Mutating a minibinder against a Ruminococcus PaaI family thioesterase

The starting design was a helical minibinder of 90 residues, modelled with its first two helices lying across the strands and neighbouring loops of a PaaI family thioesterase from Ruminococcus. All structures and binding outcomes here were computed, and none was measured.

Target: METEIIIAYRDKIKNAGPSAQESLFREMAEAVLSHRRGANSGIMQMMKMELAECSYREQSITLRFPVEHWQLNPLNTMHGGLSATACDSTGGLLTRIAAFTGITPTVSLNMNYLSPILENTHLMIKARVEHLGKTLVQISMDGWIEETGKPAVMATGIYMPKASA

Starting design: MPNMSPQARLTFRQSMRLYAAAYGAGNSDAELEEHADNFLAAVAAQFGEGDARVMKRGFPRTYRALKENPDATASERERIADRVVDEILR

This is the structural model for those sequences.
């Protein structure tokens, strides 16, 4: 499960030097994403998210989301709920791997929709930890189209990481 | 001194970073102007016209600084955007 994957990496990352921290952080993120791709069904599997970049030191992750036909509204642009899903999935994942817990309910998500997102493009979402509090974690999420570099969405999220043990 | 809420300050920073990234991706001057208009509309709707007016000052300063640094990396363009925001919010 994601919790077991994350716990397996926690001490390795915390005890490693800077270069090893970056590679282990990426390994952990890939292991979680591989687990999501192997799921039987559900939105995490259907979104087909891929790791583009991450950094332990920056406390950031960038995911790539292919924009497919099932995700479109009647105007043939990505449904706003699904671009919100991309943001929430990215912010939630970052919270999990940054706080080393598999339990990170979303408290709030604030979306700004900047421009339409077209079928057969890739939505890039970069999430960063803005504040890592005792109870709440604030995440920013910047979204753009990979093919054009055009801004598409901005979001902020608040997550409540919970201890796994 | 501008009196933006913490959330407005973060949105301002996000907007300027995305603007700088669009510049680096080769977006035209007309496209960059459109992006700035979209960012300002979001800020005005969420935080009011006063905050949008403060943020509006960031785009020409960021554009000029990006033009002055044609060999900037993606990370350097982001730092340019952050510096402009910090100067305006000082």
């Amino acid at each position: 499960m994601e919790t077991e994957i994350i716990i397996a990496y926690r001490d390795k990352i915390k005890n490693a030097g800077p270069s090893a921290q970056e590679s282990l952080f990426r390994e952990m993120a890939e292991a979680v994403l591989s687990h999501r791709r192997g799921a039987n069904s559900g939105i995490m599997q259907m979104m087909k998210m891929e790791l583009a970049e991450c950094s332990y030191r920056e406390q950031s992750i960038t995911l790539r989301f292919p924009v497919e036909h099932w995700q479109l509204n009647p105007l043939n642009t990505m449904h706003g709920g699904l671009s919100a899903t991309a943001c929430d999935s990215t912010g939630g994942l970052l919270t999990r791997i940054a706080a080393f817990t598999g339990i990170t309910p979303t408290v709030s998500l604030n979306m700004n929709y900047l421009s339409p997102i077209l079928e057969n493009t890739h939505l890039m979402i970069k999430a960063r930890v803005e504040h890592l509090g005792k109870t709440l974690v604030q995440i920013s999420m910047d979204g753009w189209i990979e093919e054009t570099g055009k801004p598409a969405v901005m979001a902020t999220g608040i997550y409540m990481p919970k201890a796994s043990a | 001194m501008p009196n933006m809420s913490p959330q407005a300050r973060l949105t301002f920073r996000q907007s300027m970073r995305l603007y700088a990234a669009a510049y680096g991706a080769g977006n035209s001057d007309a496209e960059l102007e459109e992006h700035a208009d979209n960012f300002l509309a979001a800020v005005a709707a969420q935080f009011g016209e006063g905050d949008a007016r403060v943020m509006k000052r960031g785009f020409p300063r960021t554009y000029r600084a990006l033009k002055e640094n044609p060999d900037a990396t993606a990370s350097e363009r982001e730092r340019i955007a952050d510096r402009v925001v910090d100067e305006i919010l000082r």

On the binder's first helix, Gln14 hydrogen-bonded to target Asp142 and the backbone of Met141 and Ala155. Binder Leu18 and, from the second helix, Phe39 shared a nonpolar patch around target Pro151 and Met154. Each variant was compared with the parent, the best design up to that point.

The first variant, S15N with L18A and A42V, was predicted to bind far more poorly, and no reliable bound arrangement emerged. Binder Leu18 had rested against target Asp142, Trp144, Pro151 and Met154, while Ser15 grazed Met154 and Ala42 met Asn112. Shrinking leucine to alanine plausibly left a hollow, though the other mutations may have contributed.

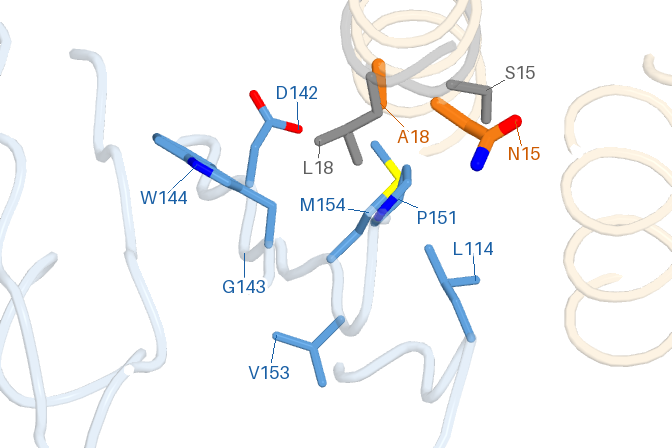
L18A and S15N near target Trp144, Pro151 and Met154, with old side chains gray, new ones orange and target residues blue. The close-ups each come from a single predicted structure, whose polar contacts are dashed; a bond that most other predictions lack is treated as absent in the text.

With F39N and E78K, the modelled binder gripped the target far worse and found no dependable pose. Binder Phe39 had covered target Leu114, Pro151 and Met154, a greasy surface ill suited to asparagine. Glu78, on the fourth helix, had formed a salt bridge with target Arg128, which lysine might repel. Either change could have been responsible.

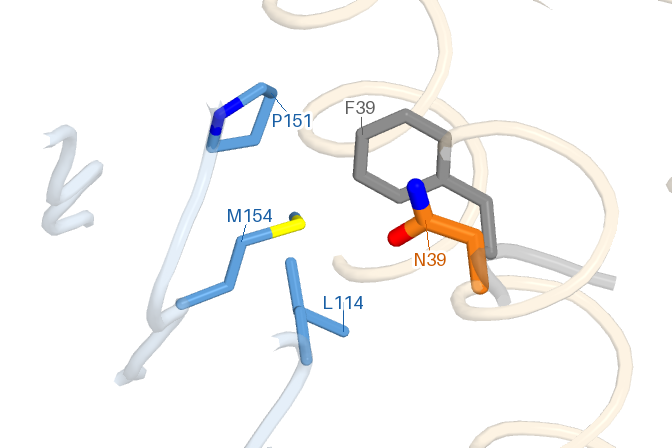
F39N beside target Leu114, Pro151 and Met154.

Under Q14K, S15N and N38D, predicted binding deteriorated sharply, leaving the placement uncertain. Lysine cannot both donate and accept hydrogen bonds as binder Gln14 could. Aspartate at 38 added charge where asparagine had bonded to the backbone of target Leu114, and Ser15 had made only a glancing contact.

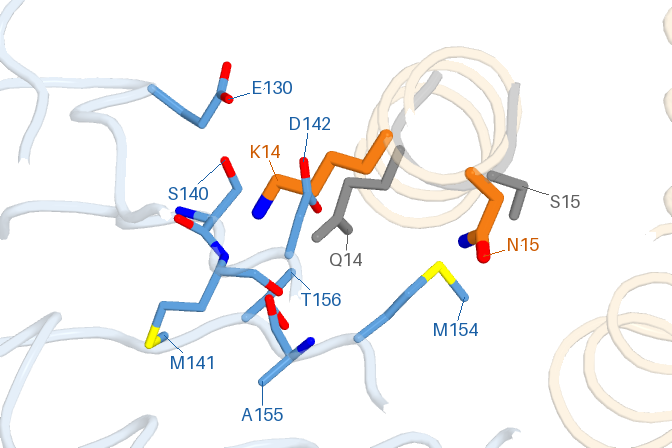
Q14K and S15N overlaid on the parent's pose, near target Met141, Asp142, Met154 and Ala155.

Q14I with N38A pushed computed binding downward, again without a trustworthy pose. Both mutations replaced amides that had bonded to the target's backbone with side chains unable to hydrogen-bond, which probably left polar groups unpartnered.

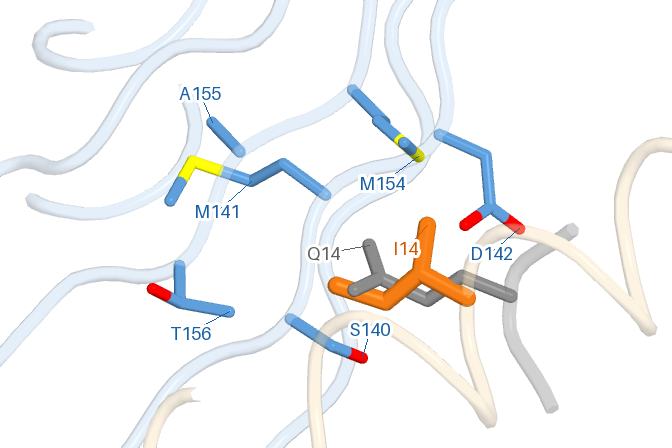
Q14I beside target Met141, Asp142 and Ala155.

The sequence containing R17H and N27L was predicted to bind much more loosely, and could not be placed with confidence. Binder Arg17 had lain against target Arg128 despite their shared charge. Asn27, in the loop after the first helix, had bonded to the backbone of target Thr148, which a leucine side chain cannot do.

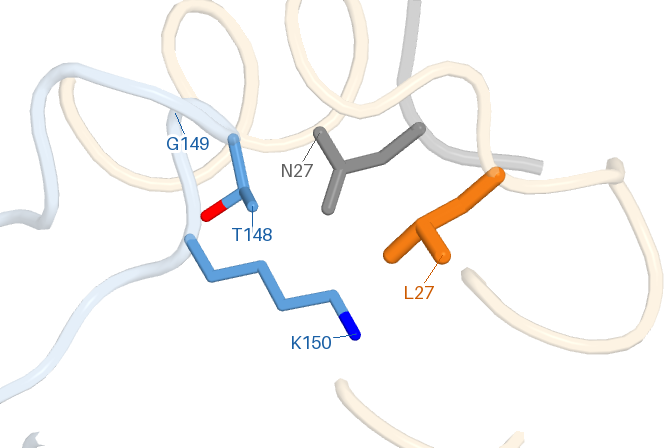
N27L overlaid on the parent's pose, near target Thr148, Gly149 and Lys150.

L18M with E78Y greatly improved predicted binding. Binder Met18 kept leucine's contacts with target Asp142, Pro151 and Met154 but lost Trp144. Tyr78 gave up the salt bridge and the nearby like charge of target Glu58, only brushing Lys126, Arg128 and Asp142. Elsewhere, binder Thr11 reached target Met154, Gln7 lost its bond to Thr156, and Leu10 and Gln14 left Ser140. These contacts did not readily explain the gain. Both mutations were carried into the new parent.

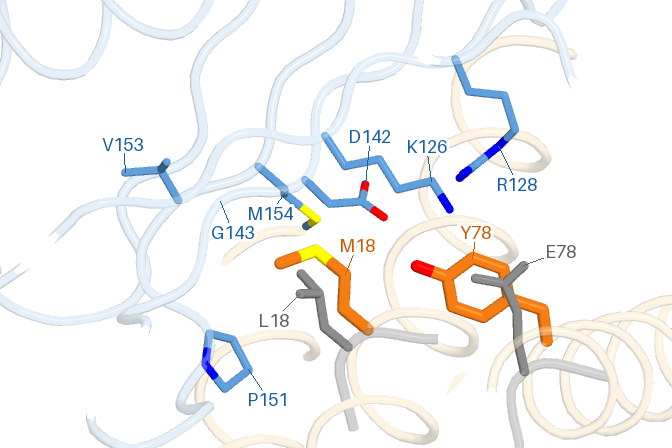
L18M and E78Y among target Lys126, Arg128, Asp142, Pro151 and Met154.

For F39V alone, the prediction was far poorer binding. Valine still touched target Leu114 but no longer Pro151 or Met154, suggesting that it was too short to span the patch. Binder Thr11 also lost target Met154, and Arg17 lost a salt bridge with Glu130. The binder's loop shifted, with Ala25 meeting target Gly149 and Asn27 bonding to that residue's backbone instead of Thr148.

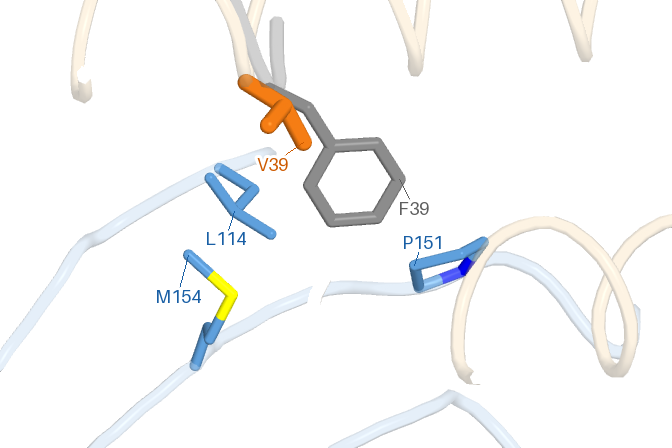
F39V beside target Leu114, Pro151 and Met154.

With F39W, the binder was expected to grip much worse, and no convincing complex formed in the model. Tryptophan is aromatic like phenylalanine, but its larger, rigid ring system may not have fitted against target Leu114, Pro151 and Met154. Size seemed to matter in both directions.

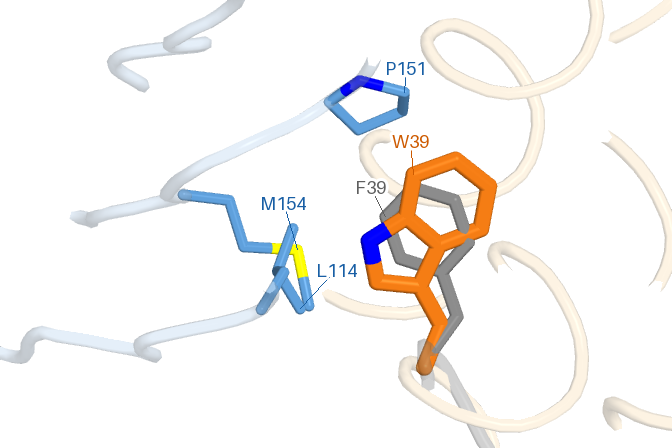
F39W overlaid on the parent's pose, near target Leu114, Pro151 and Met154.

With N27M, A42G and Q46F, computed binding fell steeply and the pose became unreliable. The variant removed the side chains through which binder Asn27 had bonded to target Thr148, and Gln46 to Asn110 and Asn112. Glycine also took away the methyl group that met target Asn112 and may have loosened the second helix.

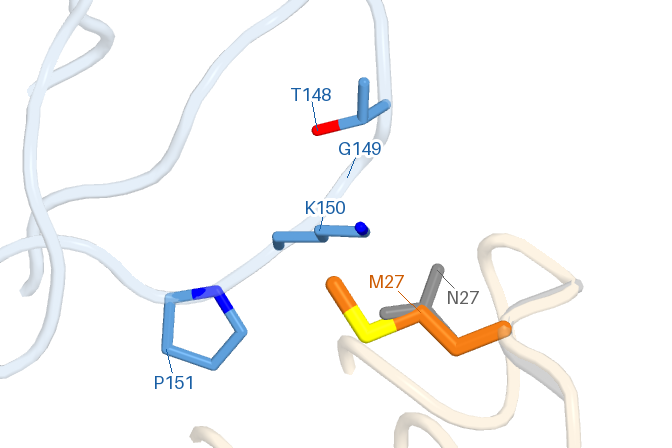
N27M overlaid on the parent's pose, near target Thr148, Gly149 and Lys150.

L10Q, M18Q and A22E drove predicted binding far down, with no settled placement. Binder Leu10 had leaned on target Glu130, Gln138 and Thr156, while Met18 and Ala22 both touched Pro151. All three replacements were polar, and burying them would probably cost hydration with little in return.

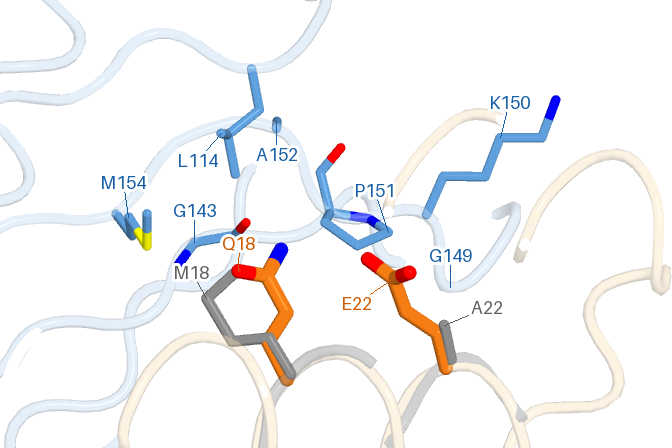
M18Q and A22E overlaid on the parent's pose, near target Pro151 and Met154.

The sequence containing E31W and F39V bound far more loosely in the model, which offered no firm pose. Tryptophan could not keep binder Glu31's salt bridge with target Lys150. Since F39V had already done badly alone, the result showed mainly that E31W did not rescue it.

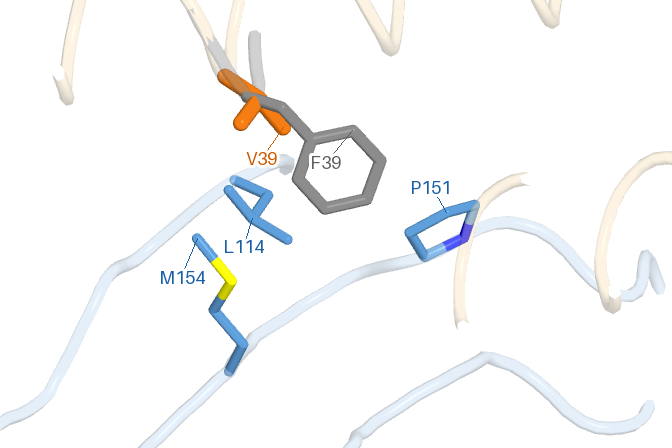
F39V overlaid on the parent's pose, near target Leu114, Pro151 and Met154.

M18L, N27L and Q46Y greatly weakened predicted binding and left the arrangement in doubt. Leucine at binder position 18 had fitted the starting interface, so suspicion fell more on losing the amides of Asn27 and Gln46, the partners of target Thr148, Asn110 and Asn112.

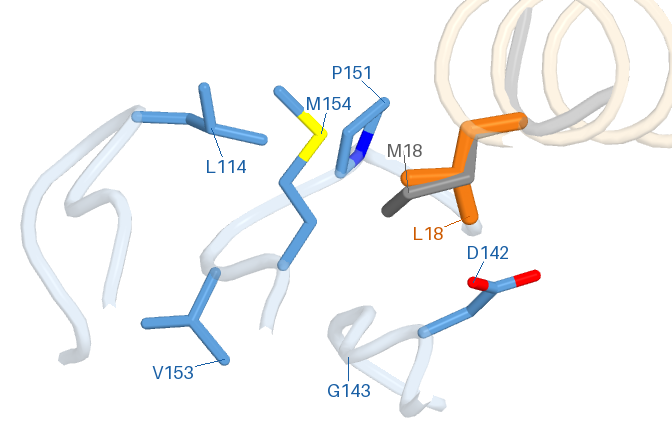
M18L overlaid on the parent's pose, near target Asp142, Pro151 and Met154.

For M18L, A21R and F39M, the prediction was improved binding. Binder Leu18 regained target Trp144, and Arg21 lay against the same ring, which alanine had not steadily reached. Met39 held target Leu114 and Pro151, though not Met154, and Gln14 settled against Ser140 and Asp142. Arginine suits an aromatic face, and methionine may have supplied reach without excess bulk, but no mutation could be credited separately. All three entered the new parent.

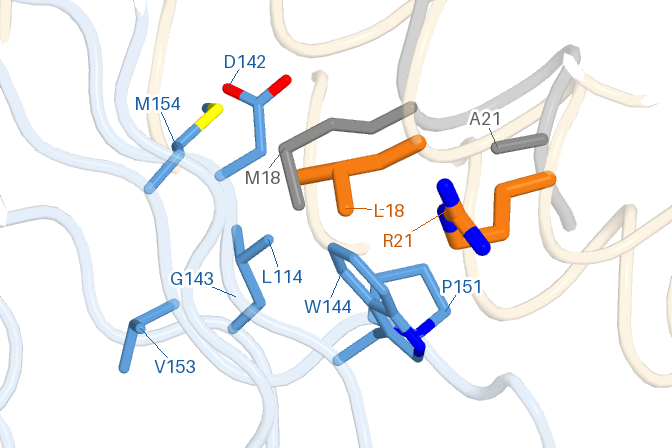
M18L and A21R beside target Asp142, Trp144, Pro151 and Met154.

With R21Y and N27D, the modelled grip was far worse and no pose was dependable. Tyrosine replaced the flexible binder arginine on target Trp144. Aspartate kept the shape of binder Asn27 but could not donate a hydrogen bond, which may have mattered at the backbone of target Thr148.

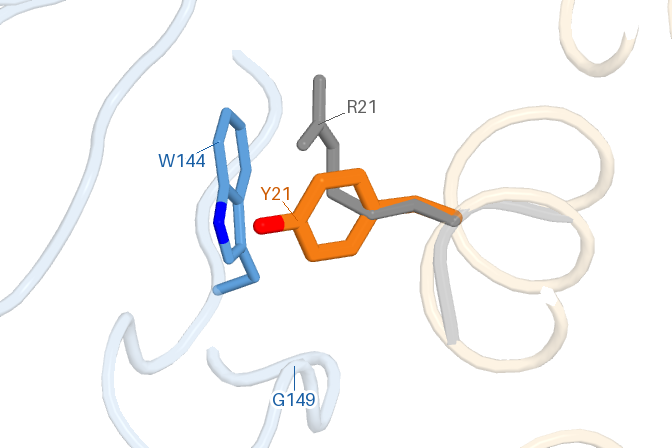
R21Y overlaid on the parent's pose, near target Trp144 and Gly149.

With Y78E, predicted binding improved over the parent. Where tyrosine had only skimmed the surface, binder Glu78 formed salt bridges with target Lys126 and Arg128, and binder Arg17 came to rest against Arg128. The attraction apparently outweighed the proximity of target Glu58. This variant became the parent, undoing the other half of an earlier successful pair.

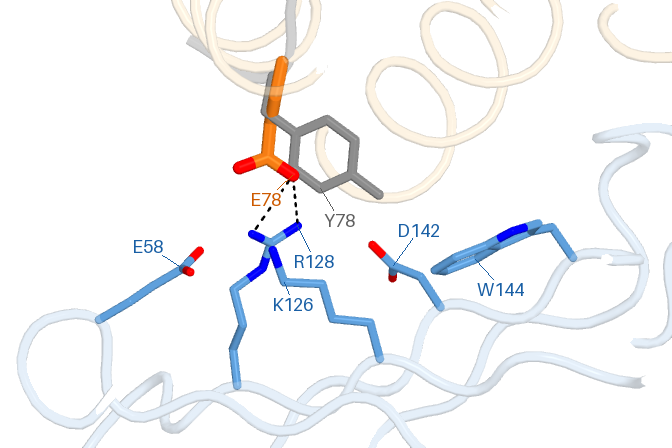
Y78E among target Glu58, Lys126 and Arg128.

L10V with E78M left computed binding about where it was. Binder Val10 kept target Glu130 but lost Ser140 and Thr156, and Met78 made no lasting contact. The salt bridges thus appeared dispensable, perhaps because the repulsion from target Glu58 vanished with them, although the two mutations could have offset each other. The parent was retained.

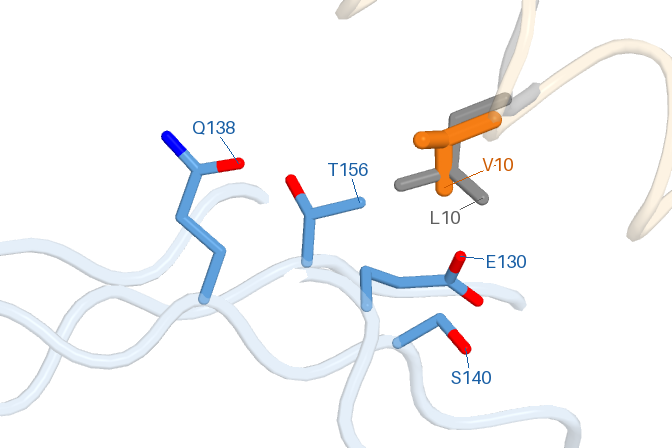
L10V beside target Glu130, Ser140 and Thr156.

The best design overall was the one produced by Y78E. It differed from the start only by A21R and F39M, yet was predicted to bind far better, with a confidently modelled interface.

Final design: MPNMSPQARLTFRQSMRLYARAYGAGNSDAELEEHADNMLAAVAAQFGEGDARVMKRGFPRTYRALKENPDATASERERIADRVVDEILR

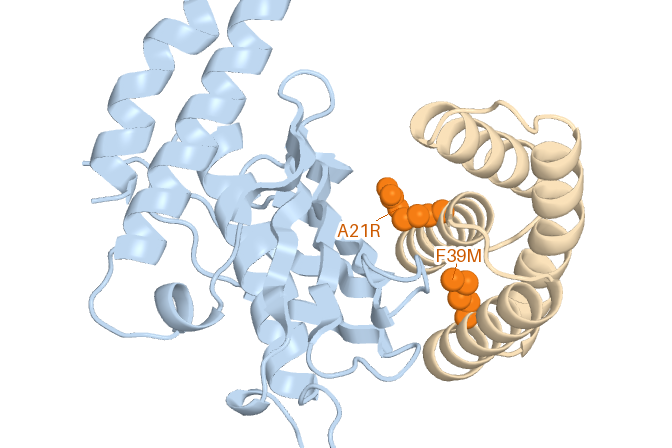
The final complex, with the target pale blue, the binder pale orange and the side chains that differ from the start as orange spheres.

Against this target, the predictions favored nonpolar cover for the patch of Leu114, Pro151 and Met154, supplied by leucine or methionine at binder position 18 and methionine or phenylalanine at 39. Valine and tryptophan at 39 were each strongly disfavored, and variants with polar residues at either position also fared badly. The best design added binder Arg21 against target Trp144.

Around that patch, the predictions favored keeping the binder's amides: Gln14, Asn27 and Asn38 for the target's backbone, and Gln46 for target Asn110 and Asn112. Every variant replacing one was predicted to bind worse, though always alongside other mutations. At the edge, binder Glu31 paired with target Lys150, and glutamate at 78 was preferred to tyrosine beside target Lys126 and Arg128, while valine at 10 and methionine at 78 were tolerated together.